User: The target is Multifunctional fusion protein, possibly just one domain of it: MSQQKELATFAGGCFWCMVEPFYERPGVISIRSGYTGGHVENPTYEQVCSNTTGHVEAVQIEYDPSIMPYEELVETFWQQIDPTDADGQFNDRGESYQTAIFYHDEEQKEIAEHSKELLQQSGKFKKDIVTPILPAKPFYEAEEEHQDYYKKRSFHYRMYKKGSGREEFIKENWQNKPSAEELQEKLTPLQYHVTQENGTERPFDNEYWDNKEEGIYVDIISGKVLFSSKDQYDAGCGWPSFTKPVDPQQVTDVTDTSHGMIRTEVRSKQSDSHLGHVFEDGPKEAGGLRYCMNSAAMRFIPKDKMEEEGYGNFLYLFK

The starting minibinder is: MSFLARMIVKAMRGALRIMLRRGRSEDPEFLAEMKRYVRKVKDPEARREMEALIREYERERRRRR

The two are predicted to dock like this:
Amino acid sequence: MSQQKELATFAGGCFWCMVEPFYERPGVISIRSGYTGGHVENPTYEQVCSNTTGHVEAVQIEYDPSIMPYEELVETFWQQIDPTDADGQFNDRGESYQTAIFYHDEEQKEIAEHSKELLQQSGKFKKDIVTPILPAKPFYEAEEEHQDYYKKRSFHYRMYKKGSGREEFIKENWQNKPSAEELQEKLTPLQYHVTQENGTERPFDNEYWDNKEEGIYVDIISGKVLFSSKDQYDAGCGWPSFTKPVDPQQVTDVTDTSHGMIRTEVRSKQSDSHLGHVFEDGPKEAGGLRYCMNSAAMRFIPKDKMEEEGYGNFLYLFK
Amino acid sequence: MSFLARMIVKAMRGALRIMLRRGRSEDPEFLAEMKRYVRKVKDPEARREMEALIREYERERRRRR
Repeated sequence: MSQQKELATFAGGCFWCMVEPFYERPGVISIRSGYTGGHVENPTYEQVCSNTTGHVEAVQIEYDPSIMPYEELVETFWQQIDPTDADGQFNDRGESYQTAIFYHDEEQKEIAEHSKELLQQSGKFKKDIVTPILPAKPFYEAEEEHQDYYKKRSFHYRMYKKGSGREEFIKENWQNKPSAEELQEKLTPLQYHVTQENGTERPFDNEYWDNKEEGIYVDIISGKVLFSSKDQYDAGCGWPSFTKPVDPQQVTDVTDTSHGMIRTEVRSKQSDSHLGHVFEDGPKEAGGLRYCMNSAAMRFIPKDKMEEEGYGNFLYLFK
Repeated sequence: MSFLARMIVKAMRGALRIMLRRGRSEDPEFLAEMKRYVRKVKDPEARREMEALIREYERERRRRR
């Protein structure tokens, strides 16, 4: 059943790179790349890049705020950009690559302004946050060839992503992993071994291998939602197994050649914790994937505890 | 050279610059993919410029590593 639909509009430099962080996230209905903020109607990509239209490259996100809070979209946006750069983003210089948040109503304005103030006060950046908070203007969708550039996974996008400097900037400024000492104090030896030392639990001898309760599995370090019981199935392998993550932007795939095998390791994006491995032998009707996860990397939250623990926006998973 | 071709050349230059600054174990495979990509480029001016970028990268890599 359709709930609420709202629009969010962000300019963060190259819009090819601004789609991926939001793609297929819970409550994100659609993402379009386009142009906004300028005075030329129906501009072409080339016109905007010439810096004669007043437009910036932007993404416009249609979302359900009961599932995806605007605050989380704004937080994601800040993590993708250099908010102190007034003249572009990374290797992309000029007016069309300037950053902005375009608000669609007063509530969005207040949230964005507050978020900007908190970022400034945090001291994370030595220079002032220059990203303006502006009223939304007409949004002109970019040419179809620019839409969903991330998911095409073309080599051009990979060269661009590698060469822009954005990925390195994000790692340097937003990867705030606790020290090994702090983690050893907070985690059990098993949790530390699994998440920090790439350990694997014993099959059929781990906390959740036979868990059949309704609920969600969150990262033991970051608290981010990783998996849902709705995507869980009995793969017979002795570890909790899932057909997909709840939010694909919370996990990362890494090639793993350890132990004389070639496998795909799955890590938590926020905590950079080892979670397990993903295989292509899952149920075909559910996409063919099997996420085989270590229980000690996750904490299960039963459905009836989700609201009180702050995960009420994920109750939609259970109707 | 077309607008799109100029953007691809810019992306390749940026990627090669990063690879020089931060040598990674997967860089040889990425470079091999890049060379395969360049062979498919139809614009001769763009192809020549990309080939020159790769040659400069390989010369500088030997010097720095």

Model: Every structure here is a prediction, and each verdict on binding is computed from the modelled interface rather than measured.

User: Round 1 mutates the binder's first helix with F3M/M7L. F3 lies against the target's Y45, E46 and C49, and M7 against its W16 and Y45. What happens?

Model: Predicted affinity is about the same, so the starting sequence remains the working design. M3 reaches Y45 and E46 but not C49, while L7 keeps both partners. These greasy replacements seem to cover the aromatic patch comparably.

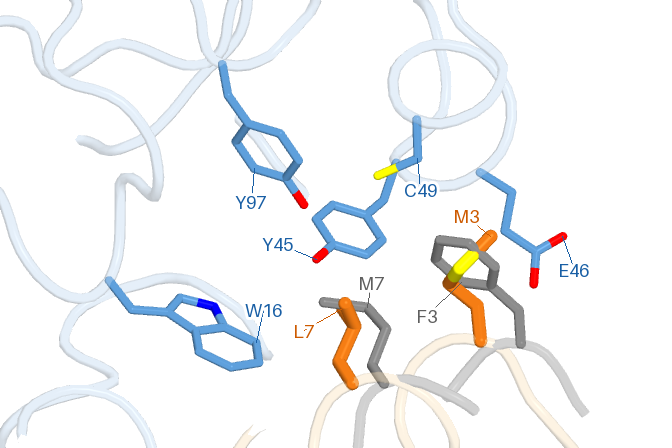
Binder mutations F3M/M7L near W16, Y45, E46, C49 and Y97, with old side chains gray, new ones orange and target residues blue. The close-ups each come from a single predicted structure, whose polar contacts are dashed; some don't hold up in repeat predictions, and the text doesn't count them.

User: Round 2 is L4A/A15Q. L4 has no consistent partner, and A15 sits against the target's M159 and K162.

Model: The pair comes out far behind in the prediction, with no reliable binding pose. Glutamine may be too large for the space at 15, though L4A could contribute.

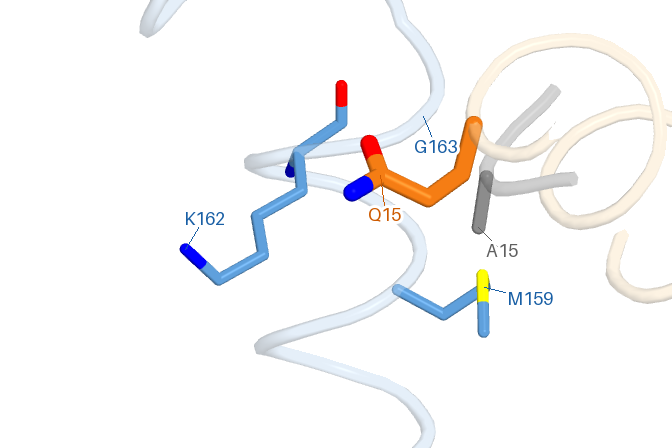
A15Q with the target's M159, K162 and G163.

User: What about A15V/Y37L in round 3? Besides A15, it replaces Y37, which rests on the target's F155 and M159 from the second helix.

Model: Predicted affinity falls sharply, and the binder's placement is again uncertain. Branched valine might crowd the target helix, or leucine might cover less than the tyrosine ring.

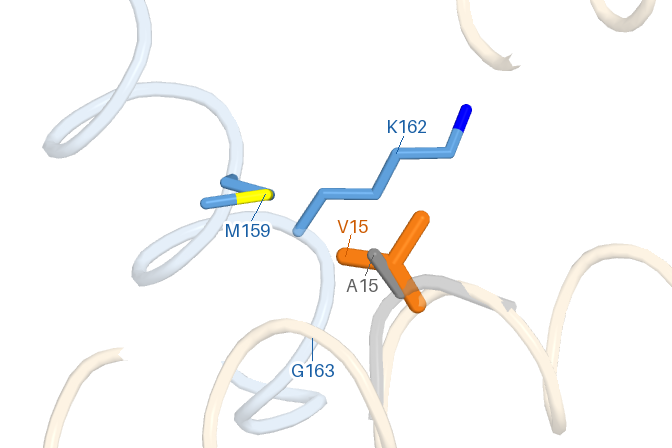
A15V beside the target's M159, K162 and G163.

User: Round 4 tries A11H/I18H in the first helix. A11 touches the target's M159 and Y160, and I18 its G163.

Model: Predicted affinity rises substantially, making this the working design. H11 nestles among W16, H156 and Y160 and hydrogen-bonds to H156. H18 lies along K162 and hydrogen-bonds to E168. Histidine offers both a flat ring and polar nitrogens, which plausibly suits these partly polar sites, but the credit belongs to the pair.

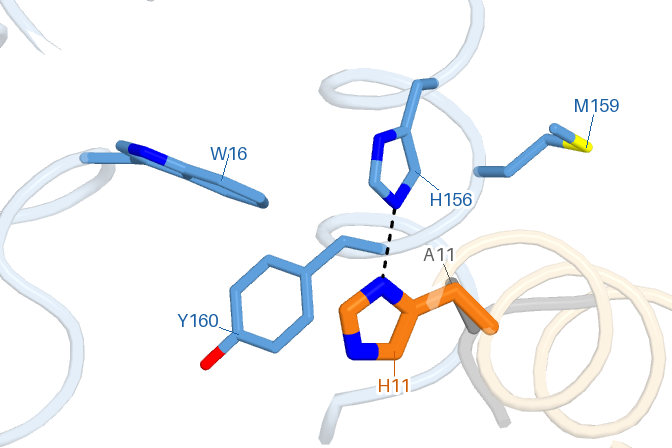
A11H among the target's W16, H156, M159 and Y160.

User: Round 5 is D27V/M34L, in the second helix. D27 forms a salt bridge with the target's K162, and M34 meets its F155 and M159.

Model: This lands far behind the working design in the prediction. V27 has no lasting contact, and the binder's E26 pairs with K162 instead. L34 keeps its partners, but the binder's F30 loses R158. The missing charge or leucine's branched shape may unsettle this helix.

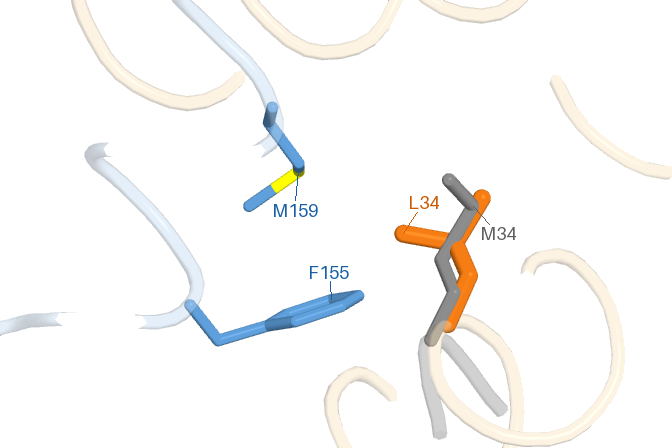
M34L next to the target's F155 and M159.

User: And D27W/F30L in round 6? It replaces the same aspartate, along with F30, which spans the target's F155, R158, M159 and K162.

Model: Predicted affinity decreases. W27 only grazes K162, and L30 only grazes M159 and K162. The first helix gains contacts with E46, N91 and G163 but loses others with M159 and K162. Removing the ring and the salt bridge probably lets the binder shift.

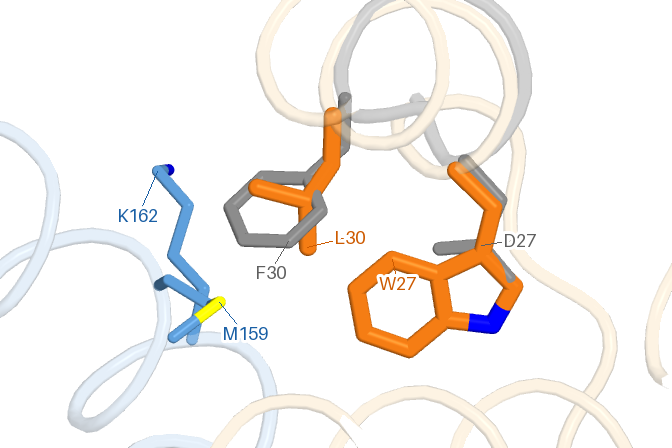
F30L/D27W near the target's M159 and K162, with the old binder superimposed on the new pose.

User: Round 7 brings M7K/H18A. M7 touches the target's W16 and Y45, and H18 has its K162 contact and E168 hydrogen bond.

Model: Predicted affinity is essentially unchanged, and neither mutation is kept. K7 stays against Y45 and hydrogen-bonds to Y45 and Y97, while A18 just brushes K162 and G163. The new bonds may offset the lost one, or H18 may matter little.

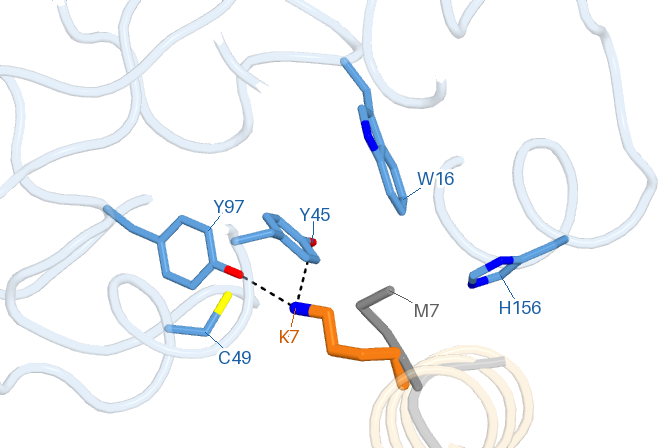
M7K with the target's W16, Y45, C49, Y97 and H156.

User: Round 8 changes M7 again, in M7W/I8V. Its neighbor I8 leans on the target's H156.

Model: There is a large fall in predicted affinity. W7 contacts W16, H156 and Y160, while the binder's H11 loses W16 and H156, hydrogen bond included. V8 moves to M159, and the binder's Y37 picks up H156. The bulky tryptophan appears to displace H11 from its site.

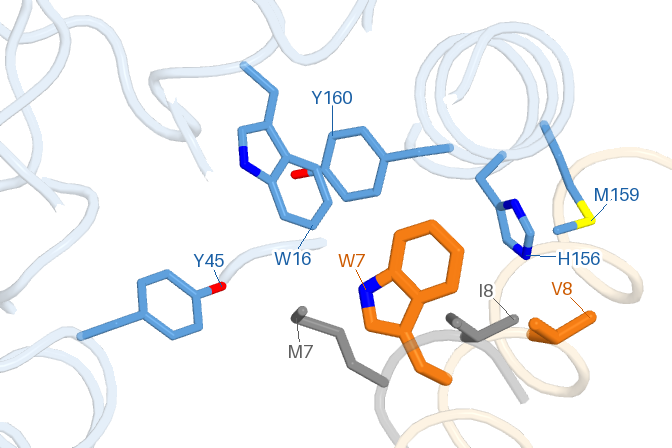
M7W/I8V amid the target's W16, Y45, H156, M159 and Y160.

User: How does I8T/R21N do in round 9? I8 has that H156 contact, and R21 has no regular target partner.

Model: Predicted affinity is lower. T8 still touches H156, N21 stays unengaged, and the binder's R24 gains a salt bridge with E168. The contacts don't explain the decrease.

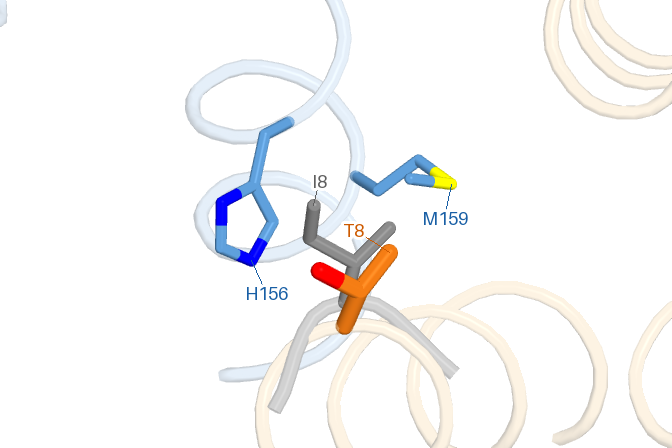
I8T near the target's H156 and M159.

User: Round 10 is R24H/M34W. R24, in the binder's loop, is near the target's like-charged K171, and M34 lies against F155 and M159.

Model: It comes out far behind in the prediction, without a trustworthy pose. Removing a charge repulsion ought to help, so suspicion falls on tryptophan fitting poorly at 34, though that change isn't isolated.

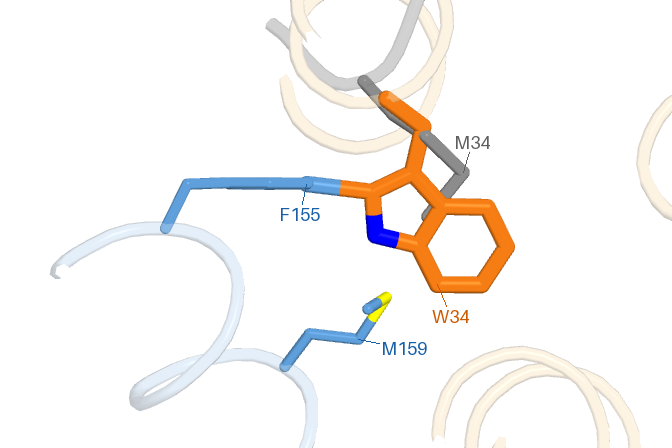
M34W beside the target's F155 and M159.

User: Round 11 tries F3Y/A15M. F3 covers the target's Y45, E46 and C49, and A15 now touches only M159.

Model: Predicted affinity falls steeply. Y3 keeps the same partners. M15 reaches M159, K162 and G163, but the binder's H18, M19 and D27 all lose K162. The longer side chain likely pushes its neighbors away, which fits the results with glutamine and valine there.

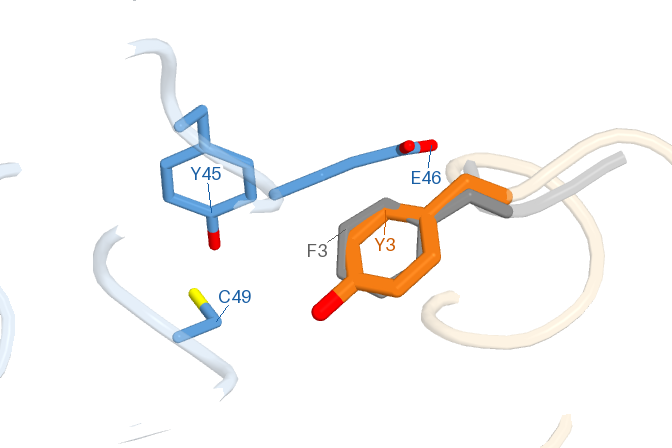
F3Y against the target's Y45, E46 and C49.

User: In round 12, F3I/L4N replaces that same phenylalanine and L4, which skims the target's H156.

Model: Predicted affinity decreases. Neither I3 nor N4 holds a contact, although the binder's R24 pairs with E168. Shorter or more polar side chains may leave this end of the helix unanchored.

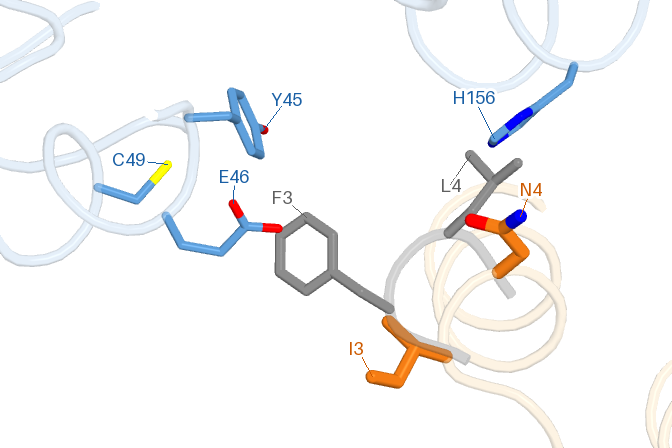
F3I/L4N with the target's Y45, E46, C49 and H156.

User: Round 13 is M19W/E33K. M19 touches the target's K162, while E33 rests on F155 and forms a salt bridge with R158.

Model: Predicted affinity is much lower, and no dependable pose emerges. Lysine would put a positive charge beside R158, and tryptophan may add crowding near K162.

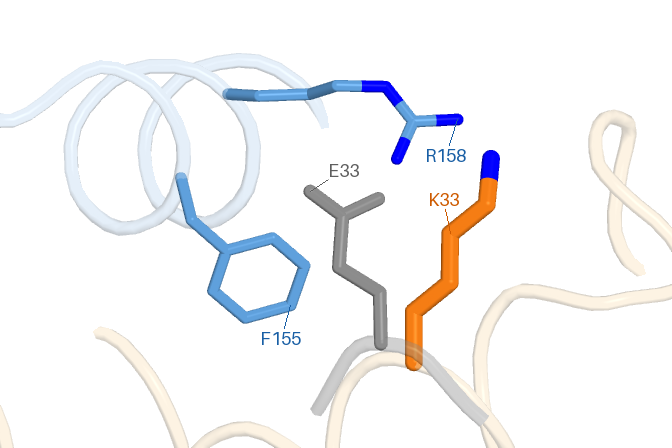
E33K next to the target's F155 and R158.

User: What about L4M/G14Q in round 14? L4 makes only slight contact with the target's H156, as G14 does with its G163.

Model: Predicted affinity increases, and this becomes the working design. M4 reaches W16, Y45, H146 and Y149, and Q14 settles against G163, though the binder's M7 loses Y45. Flexible methionine plausibly fits into this aromatic cluster, while glutamine may also steady the helix better than glycine. Their shares can't be separated.

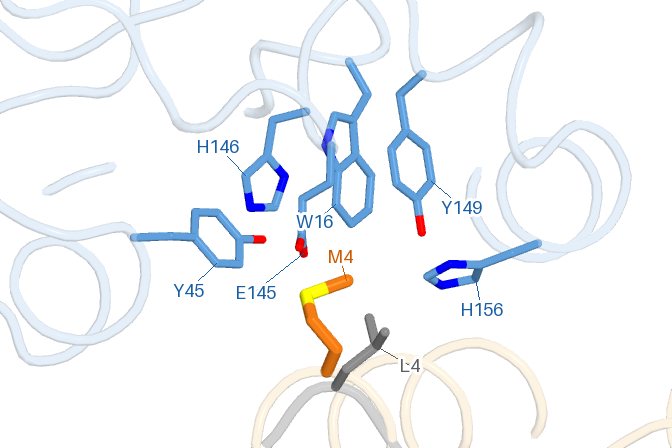
L4M among the target's W16, Y45, E145, H146, Y149 and H156.

User: Round 15 tries Q14L/F30L. Q14 touches the target's G163, and F30 still spans F155, R158, M159 and K162.

Model: The pair comes out well behind in the prediction, by a large margin. L14 keeps G163, but L30 retains only K162, and the binder's Y37 loses M159. Its A15 and E26 gain contacts with K162. As in round 6, leucine seems unable to replace the broad ring.

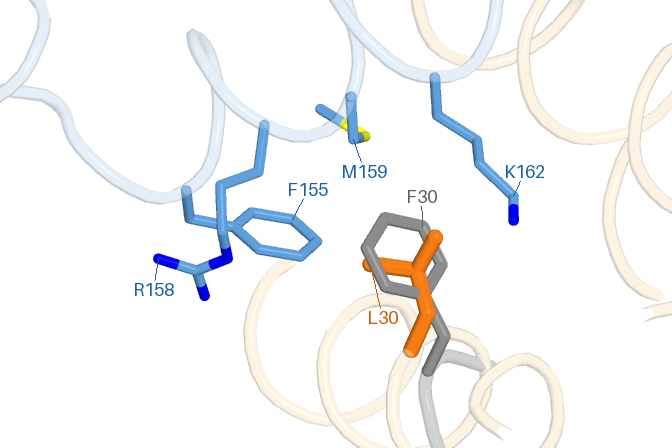
F30L with the target's F155, R158, M159 and K162.

User: Round 16 is F30E/Y37V, changing F30 again and Y37, which lies on the target's F155 and M159.

Model: Predicted affinity falls a long way. E30 forms a salt bridge with K162, but the binder's D27 loses its own, and V37 touches only F155. Swapping one bridge for another probably can't repay the loss of both aromatic rings.

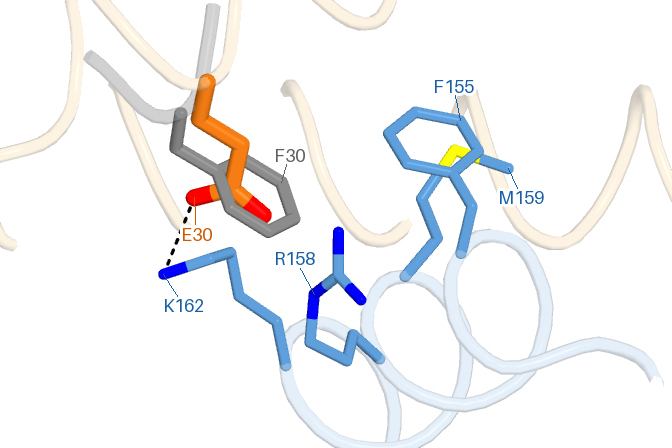
F30E near the target's F155, R158, M159 and K162.

User: Which design is best overall, and what does this target want?

Model: The round 14 design, carrying L4M/A11H/G14Q/I18H, is far ahead of the start in predicted affinity: MSFMARMIVKHMRQALRHMLRRGRSEDPEFLAEMKRYVRKVKDPEARREMEALIREYERERRRRR

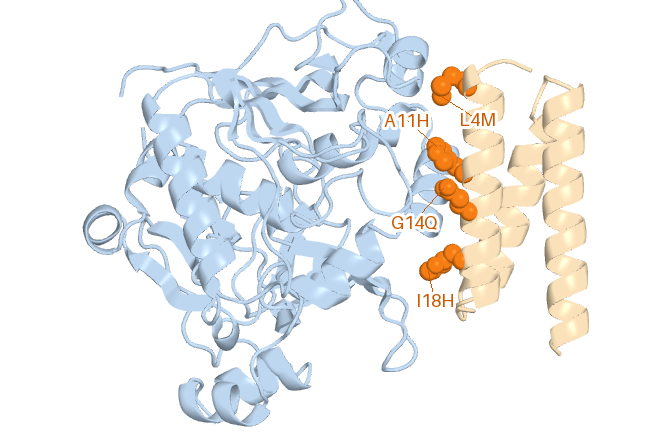
The final complex, with the target pale blue, the binder pale orange and side chains that differ from the start as orange spheres.

Because mutations come in pairs, preferences at single positions are inferences. On the binder's first helix, the predictions favor phenylalanine or methionine at 3 against the target's Y45 and E46, methionine at 4 in the aromatic cluster around W16, and histidine at 11 bonding to H156. Isoleucine at 8, glutamine at 14 and small alanine at 15 complete that face. Position 7 appears to tolerate leucine or lysine, and histidine at 18 may be replaceable.

On the second helix, they favor aromatic rings at 30 and 37 and methionine at 34 over the target's F155 and M159, with acidic residues at 27 and 33 facing K162 and R158. They disfavor enlarging 15, putting tryptophan at 7, 19 or 34, giving up those rings, and removing or reversing those negative charges.